User: My target is a glutathione-specific gamma-glutamylcyclotransferase from Trypanosoma.

Target sequence: MRAEKVTVSPAGEGAAPLFVFGYGSILWKQQFEYLRALPCCVHGYKRVFYQGSTDHRGVPARPGRVVTLLTCGDPEAWVGGVAFELPVEEEKREKILAQLDDRESGGYEREEVTLYDIKTHERLHLPPGAVCLCYRATEDNPEYLGEAKDEAIAEQILSCEGLSGPNSEYLFKLAEALRKLESADQHVFAVETAALHIMKAQNVPE

Starting minibinder: MRERISAEELLEYGESLGVRNYYQIVGYYAVKFGFLSISEYEEIADDKEAVLDFLRTLSDDELQAIFDIIKERASR

Modelled complex:
């Protein structure tokens, strides 16, 4: 009864491993199939709440703030995150990449990144042909809001909401994910601290 | 497929999401689709009734396109 005519492809017929580096909402909300999650970091970048969100975490008149990666001149700067290995099947990869391209259609662009061990910071030597993609928005993005003081960013985050819910949920989920990774991130935790301070001050009776 | 959404129903969807000023998101997607210029949007964006009046000028297909993308974004 069982038709088991299986044409088994050679071990190398699957494409070389393909990863997507998550540093923002992908850390807790992947919404795609993956084979494994590899804690890691990238160097030469900083994670910053300088990107605007006019639909997911805010509205056009009151955009929220979400993170992007900016290149920076300090080669020892680094960002902790997770590399998610995509399925080996080409059709699944194409579907996942199309979903990510659409999810990041607000001006995030794909680029290749080098992965480092999150604890030792030694370069990870992936199998030959392996690639890790990263989606980031640059300063040229039409919704880029730019630098602001951590307290101003926190005030904005606490006052914005969009299709995905309050912008504060994004902030606190990101900070929680980074704590689970045991990843240092001065900017994210400074913004979280500022937000918690503001919330305590707002709870004081008038 | 046979679902037709009115301009009113499109705006009411955002109330179920709890998004204050949701009509601004709807209008902005009209800009992204080319149904409304950015300068026209800026004139009406803060006025829910003006956005509604604009949406009433759109075809069923145009309204559906906006609704479909918003549903997709909200589910992510």
């Amino acid at each position: 009864m069982r038709a088991e005519k299986v044409t088994v492809s050679p071990a190398g017929e699957g494409a070389a491993p393909l990863f997507v580096f998550g540093y923002g909402s992908i850390l807790w909300k992947q919404q795609f199939e993956y084979l494994r999650a590899l804690p890691c970091c990238v160097h030469g970048y900083k994670r910053v709440f300088y990107q605007g969100s006019t639909d997911h975490r805010g509205v056009p008149a009151r955009p929220g703030r979400v993170v992007t990666l900016l290149t920076c001149g300090d080669p020892e700067a680094w960002v902790g995150g997770v590399a998610f290995e995509l399925p080996v099947e080409e059709e699944k990869r194409e579907k996942i990449l199309a979903q990510l391209d659409d999810r990041e259609s607000g001006g995030y662009e794909r680029e290749e990144v080098t992965l480092y061990d999150i604890k030792t910071h030694e370069r990870l030597h992936l199998p030959p042909g392996a690639v890790c993609l990263c989606y980031r928005a640059t300063e040229d993005n039409p919704e880029y809001l730019g630098e602001a003081k951590d307290e101003a960013i926190a005030e904005q985050i606490l006052s914005c909401e969009g299709l995905s819910g309050p912008n504060s949920e994004y902030l606190f989920k990101l900070a929680e994910a980074l704590r689970k990774l045991e990843s240092a991130d001065q900017h994210v935790f400074a913004v979280e601290t500022a937000a918690l301070h503001i919330m305590k001050a707002q709870n004081v009776p008038e | 497929m046979r679902e037709r959404i009115s301009a009113e129903e499109l705006l009411e969807y955002g109330e179920s999401l709890g998004v204050r000023n949701y009509y601004q998101i709807v209008g902005y997607y009209a800009v992204k689709f080319g149904f409304l210029s950015i300068s026209e949007y800026e004139e009406i964006a803060d006025d829910k009734e003006a956005v509604l009046d604009f949406l009433r000028t759109l075809s069923d297909d145009e309204l559906q396109a906006i609704f479909d993308i918003i549903k997709e974004r909200a589910s992510r």

What is the site like?

Advisor: It is mostly loops, including the target's Thr54–Arg62 and Glu161–Ser164 stretches, with helical Asp102 and Arg103 alongside. All structures and binding effects here are predicted, not measured.

User: For the first step, how does the binder replacement Asn21Tyr change binding?

Advisor: It greatly boosts predicted binding. The binder's loop asparagine only grazes target Val59, whereas tyrosine lies against Val59 and Arg62. A broad ring plausibly suits both valine's methyl groups and arginine's flat end. This becomes the incumbent, the best design so far.

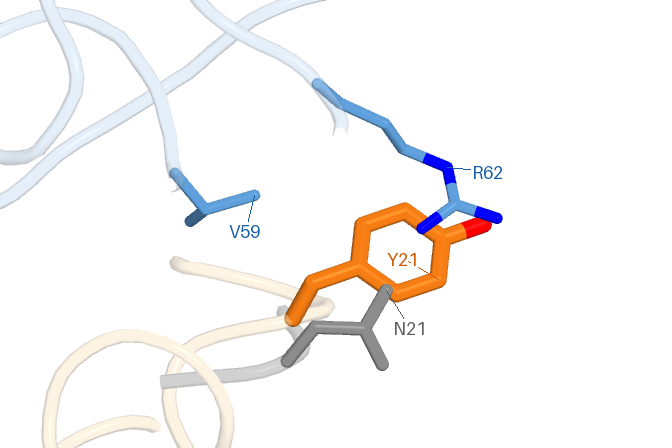
Asn21Tyr beside target Val59 and Arg62, with the old side chain gray, the new one orange and target residues blue. In every panel, a dashed line is a polar contact in that particular model; a bond that most other predictions lack is treated as absent in the text.

User: How does Ile69Leu with Arg76Gln stack up against the incumbent?

Advisor: Ahead in predicted binding, so both carry forward. At the binder's tip, Gln76 trades arginine's salt bridge to target Asp102 for a hydrogen bond and nestles against target His56 and Arg103. A neutral amide may suit these mixed charges. Position 69 makes no lasting contact, but neither replacement is isolated.

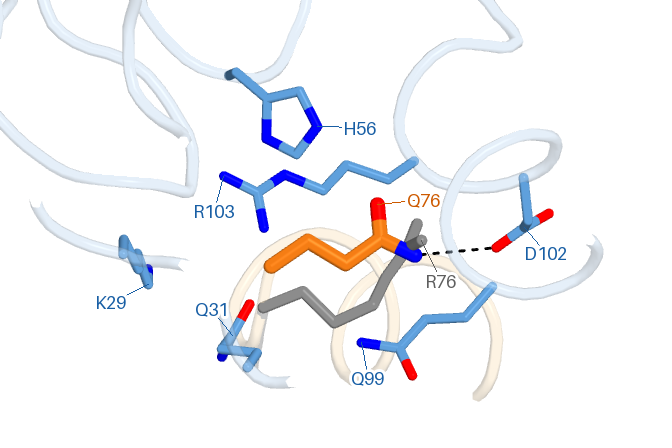
Arg76Gln with target Lys29, His56, Asp102 and Arg103.

User: Should Arg73His go into affinity maturation?

Advisor: No; it is predicted to undermine binding. From the binder's last helix, Arg73 forms a salt bridge with target Asp55 and hydrogen bonds to target His56, Ser105 and the backbone of Asp102 and Arg103. Histidine, shorter and mostly uncharged, only rests against His56.

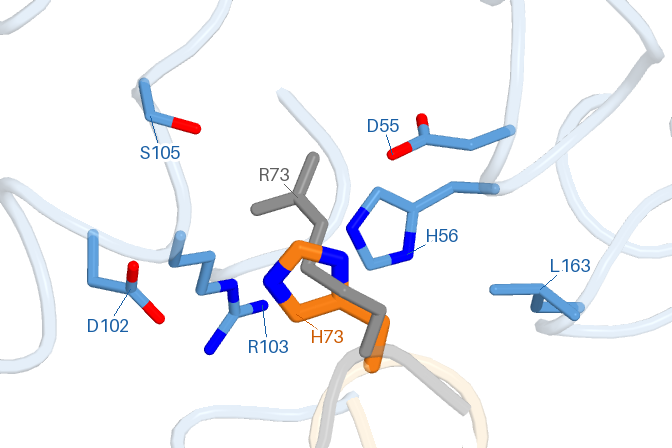
Arg73His with target Asp55, His56, Asp102, Arg103 and Ser105.

User: Does Asp46Gln together with Arg73His improve or worsen binding?

Advisor: It worsens predicted binding sharply. Arginine's network disappears again, and binder loop position 46 loses its faint touch on target Ala61. Asp46Gln seems to add a cost, though so small a contact hardly explains it.

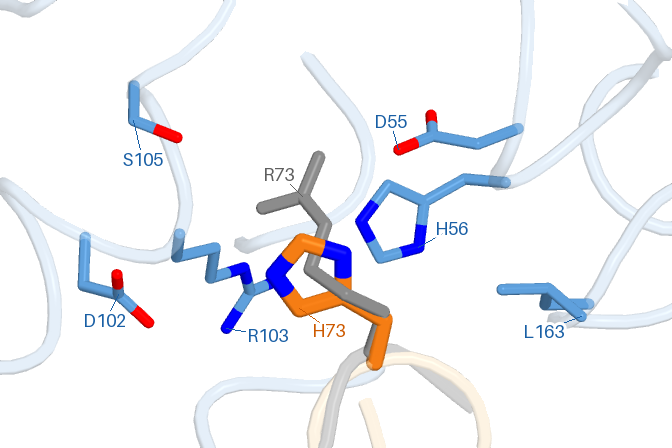
Arg73His, from the variant with Asp46Gln, near target Asp55 and His56.

User: Should I expect Arg73Glu with Ser75Glu to leave binding intact?

Advisor: Expect a change for the worse. Binder Glu73 still hydrogen-bonds to target His56, but puts negative charge beside target Asp55, probably causing repulsion. Position 75 keeps its backbone bond to target Gln31; its share of the loss is unclear.

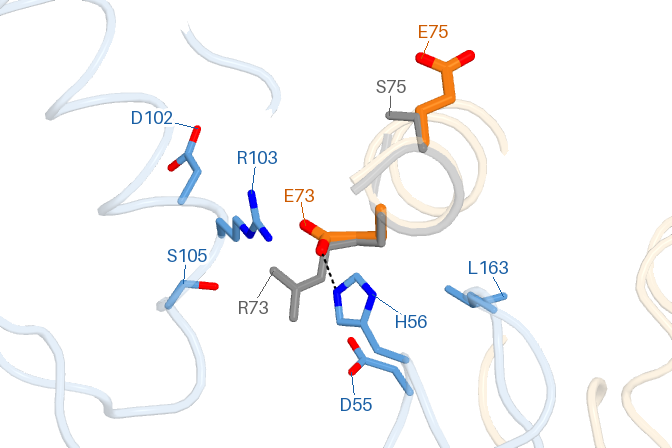
Arg73Glu and Ser75Glu with target Asp55, His56 and Asp102.

User: True or false: with Ile25Tyr, the binder no longer binds as well as the incumbent.

Advisor: True; predicted binding is far weaker. Ile25, on the binder's second helix, fits against target Asp55, Val59 and Leu163. The tyrosine variant cannot be placed reliably, perhaps because the ring overfills that space.

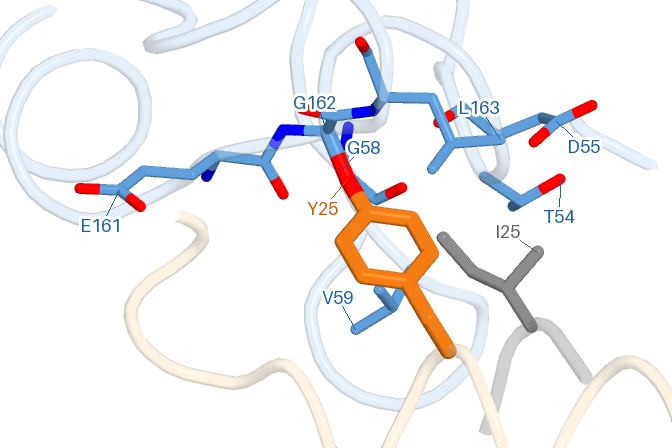
Ile25Tyr with target Asp55, Val59 and Leu163.

User: Briefly, what do Tyr21Val and Ser75Gln do to binding?

Advisor: They severely erode it in the predictions. Binder Val21 reaches target Val59 but not Arg62, which tyrosine both touches and hydrogen-bonds. Gln75 retains the backbone bond to target Gln31, so the lost ring is the likelier cause.

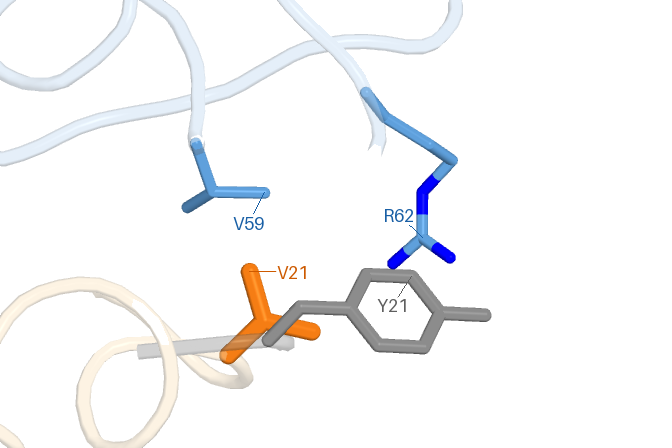
Tyr21Val with target Val59 and Arg62.

User: How does Tyr21Phe compare with the incumbent?

Advisor: Roughly level in predicted binding, so tyrosine stays. Phenylalanine covers target Val59 and Arg62 without the hydrogen bond, suggesting that the hydroxyl is dispensable.

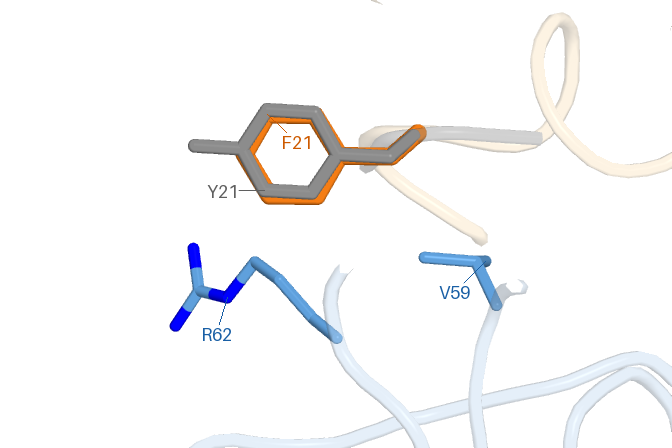
Tyr21Phe with target Val59 and Arg62.

User: Should the next step, Gly18Asp, Glu42Ala, Ile70Leu and Gln76Arg, go forward?

Advisor: No; computed binding falls. Binder Arg76 keeps the backbone bond to target Lys29 but loses glutamine's contacts with His56, Asp102 and Arg103. Binder position 18 still skims target Glu161, 70 still meets Leu163, and 42 stays clear. Position 76 is a suspect, though the blame cannot be divided.

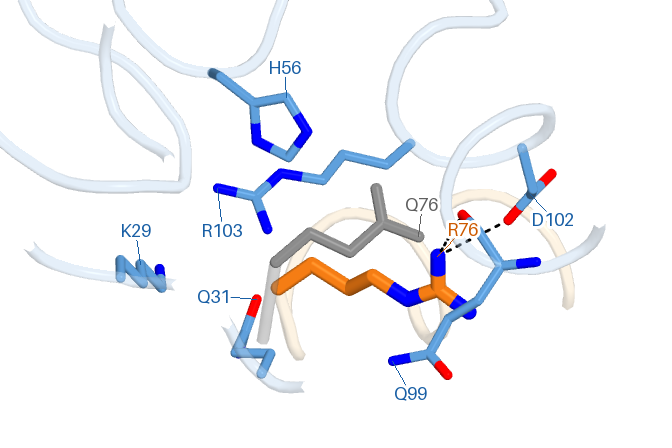
Gln76Arg with target Lys29, His56, Asp102 and Arg103.

User: Can you tell me whether Gln24Leu with Ile25Lys helps or hurts?

Advisor: It hurts predicted binding greatly, leaving no dependable bound arrangement. Binder Gln24 normally lies along target Val59 and Pro60 and hydrogen-bonds to Ala61's backbone, which leucine's side chain cannot do. Lysine would bring charge into Ile25's largely nonpolar niche. Either could be responsible.

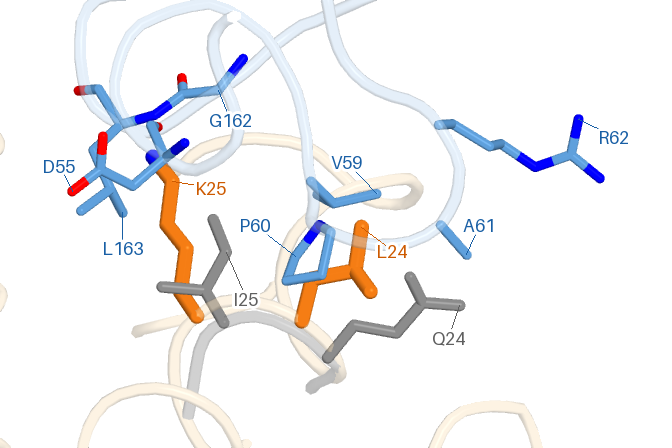
Gln24Leu and Ile25Lys, laid onto the earlier design's pose, with target Val59, Pro60, Ala61 and Leu163.

User: Should I expect Tyr21Leu to preserve binding or change it?

Advisor: Expect a large change for the worse. Leucine still touches target Val59 and Arg62. It lacks the hydrogen bond, but so does phenylalanine, so the difference probably lies in having a flat aromatic face.

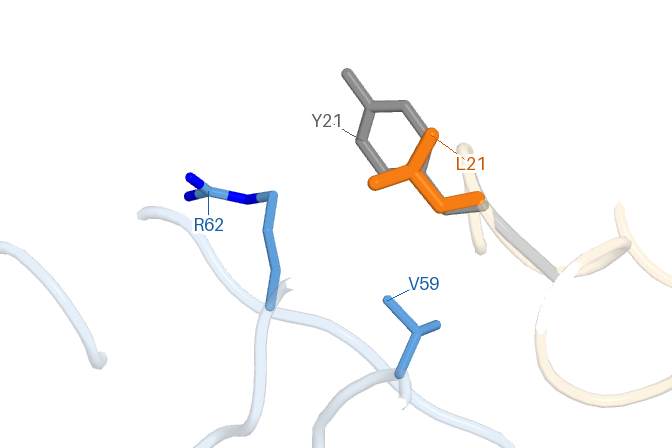
Tyr21Leu with target Val59 and Arg62.

User: True or false: Ile38Gln with Ser75Arg binds less well than the incumbent.

Advisor: False; it is predicted to bind better and becomes the incumbent. Position 38, on the binder's third helix, has no stable target contact either way, and Arg75 keeps serine's backbone bond to target Gln31. The contacts do not explain the gain.

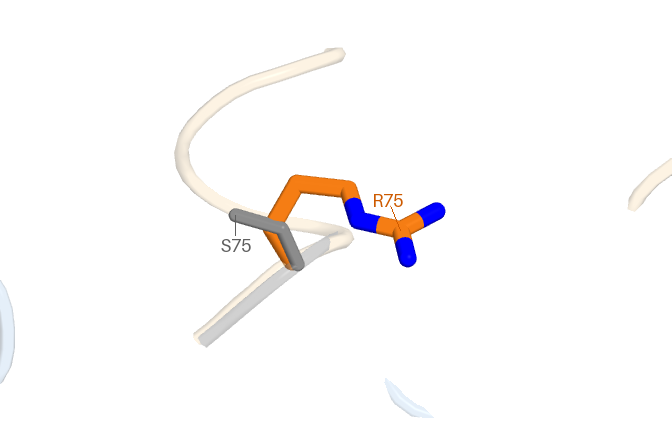
Ser75Arg, with no target residue close enough to draw.

User: How do Glu12Asp and Ile66Val affect binding?

Advisor: They leave predicted binding about as is, and the incumbent stands. Both conservatively shorten side chains on binder helices, and neither position engages the target before or after.

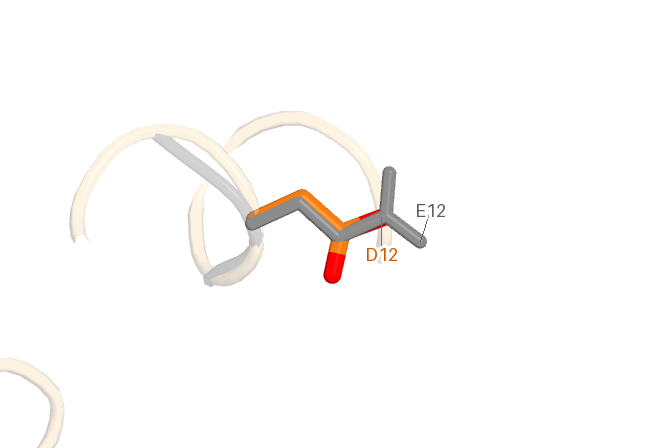
Glu12Asp, with no target residue near enough to show.

User: Where does Tyr28Asn with Gln76Arg stand against the incumbent?

Advisor: Behind it in predicted binding. On the binder's second helix, Asn28 still meets target Pro60 but loses tyrosine's hydrogen bond to target Glu143. Binder Arg76 gives up glutamine's hydrogen bonds and merely brushes target Lys29 and Gln31. This again hints that glutamine fits better, without isolating it.

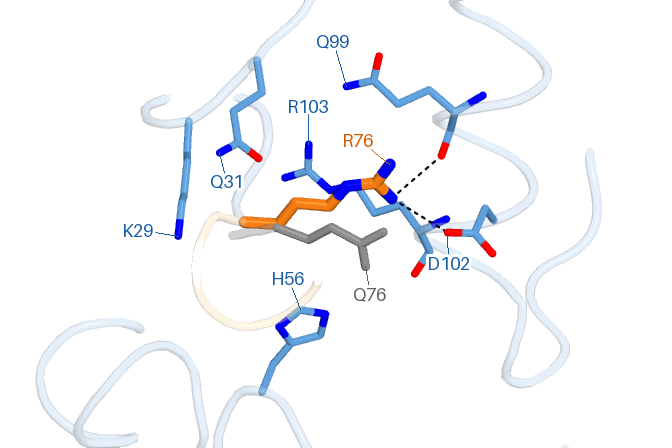
Gln76Arg, from the variant with Tyr28Asn, near target Lys29, Gln31, His56 and Asp102.

User: Should Ser6Asn, Tyr28Ser, Ser37Pro and Ile66Val go into affinity maturation?

Advisor: Yes; together they boost predicted binding, and all carry forward. Binder Ser28 loses the bond to target Glu143 and scarcely reaches Pro60, while the other three positions stay off the interface. The contacts leave the gain unexplained, but Tyr28 appears dispensable.

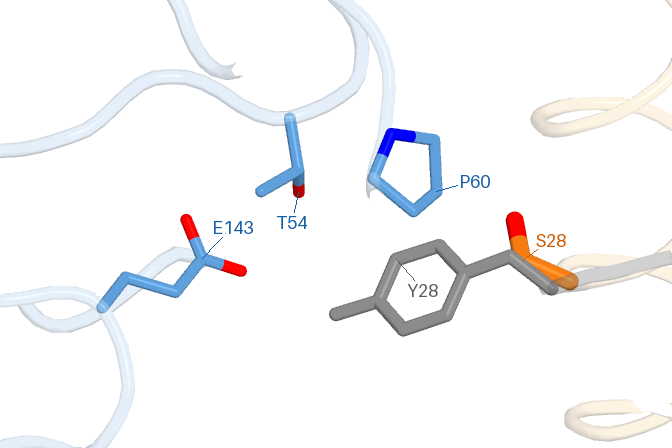
Tyr28Ser with target Thr54, Pro60 and Glu143.

User: Which design is best overall?

Advisor: That last one, predicted to bind far better than the start, with a confidently modelled interface. It carries Ser6Asn, Asn21Tyr, Tyr28Ser, Ser37Pro, Ile38Gln, Ile66Val, Ile69Leu, Ser75Arg and Arg76Gln.

Final sequence: MRERINAEELLEYGESLGVRYYYQIVGSYAVKFGFLPQSEYEEIADDKEAVLDFLRTLSDDELQAVFDLIKERARQ

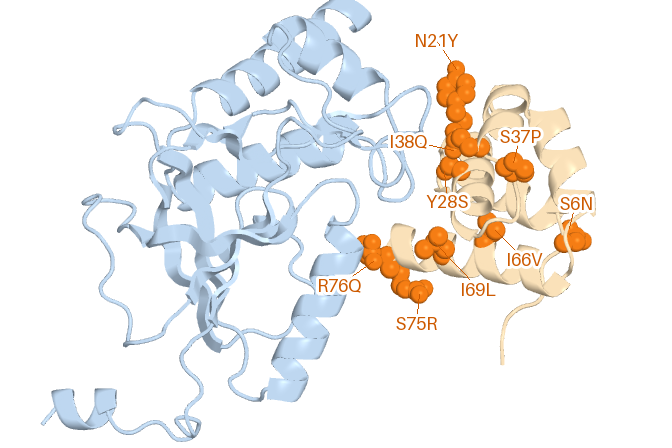
The final complex, target pale blue and binder pale orange, with side chains that differ from the start as orange spheres.

User: What does this target want from a binder?

Advisor: The predictions favor an aromatic ring at binder position 21 against target Val59 and Arg62, isoleucine at 25 between target Val59 and Leu163, and arginine at 73 pairing with target Asp55. On less direct evidence, they favor glutamine at 24 for target Ala61's backbone and at 76 for target His56 and Asp102. Binder Tyr22, Tyr29 and Ile70 complete the modelled nonpolar cover over target Leu163.

They disfavor aliphatic side chains at 21, tyrosine at 25 and histidine at 73. Lysine at 25, leucine at 24, glutamate at 73 and arginine at 76 also look best avoided, though each is judged only alongside other replacements.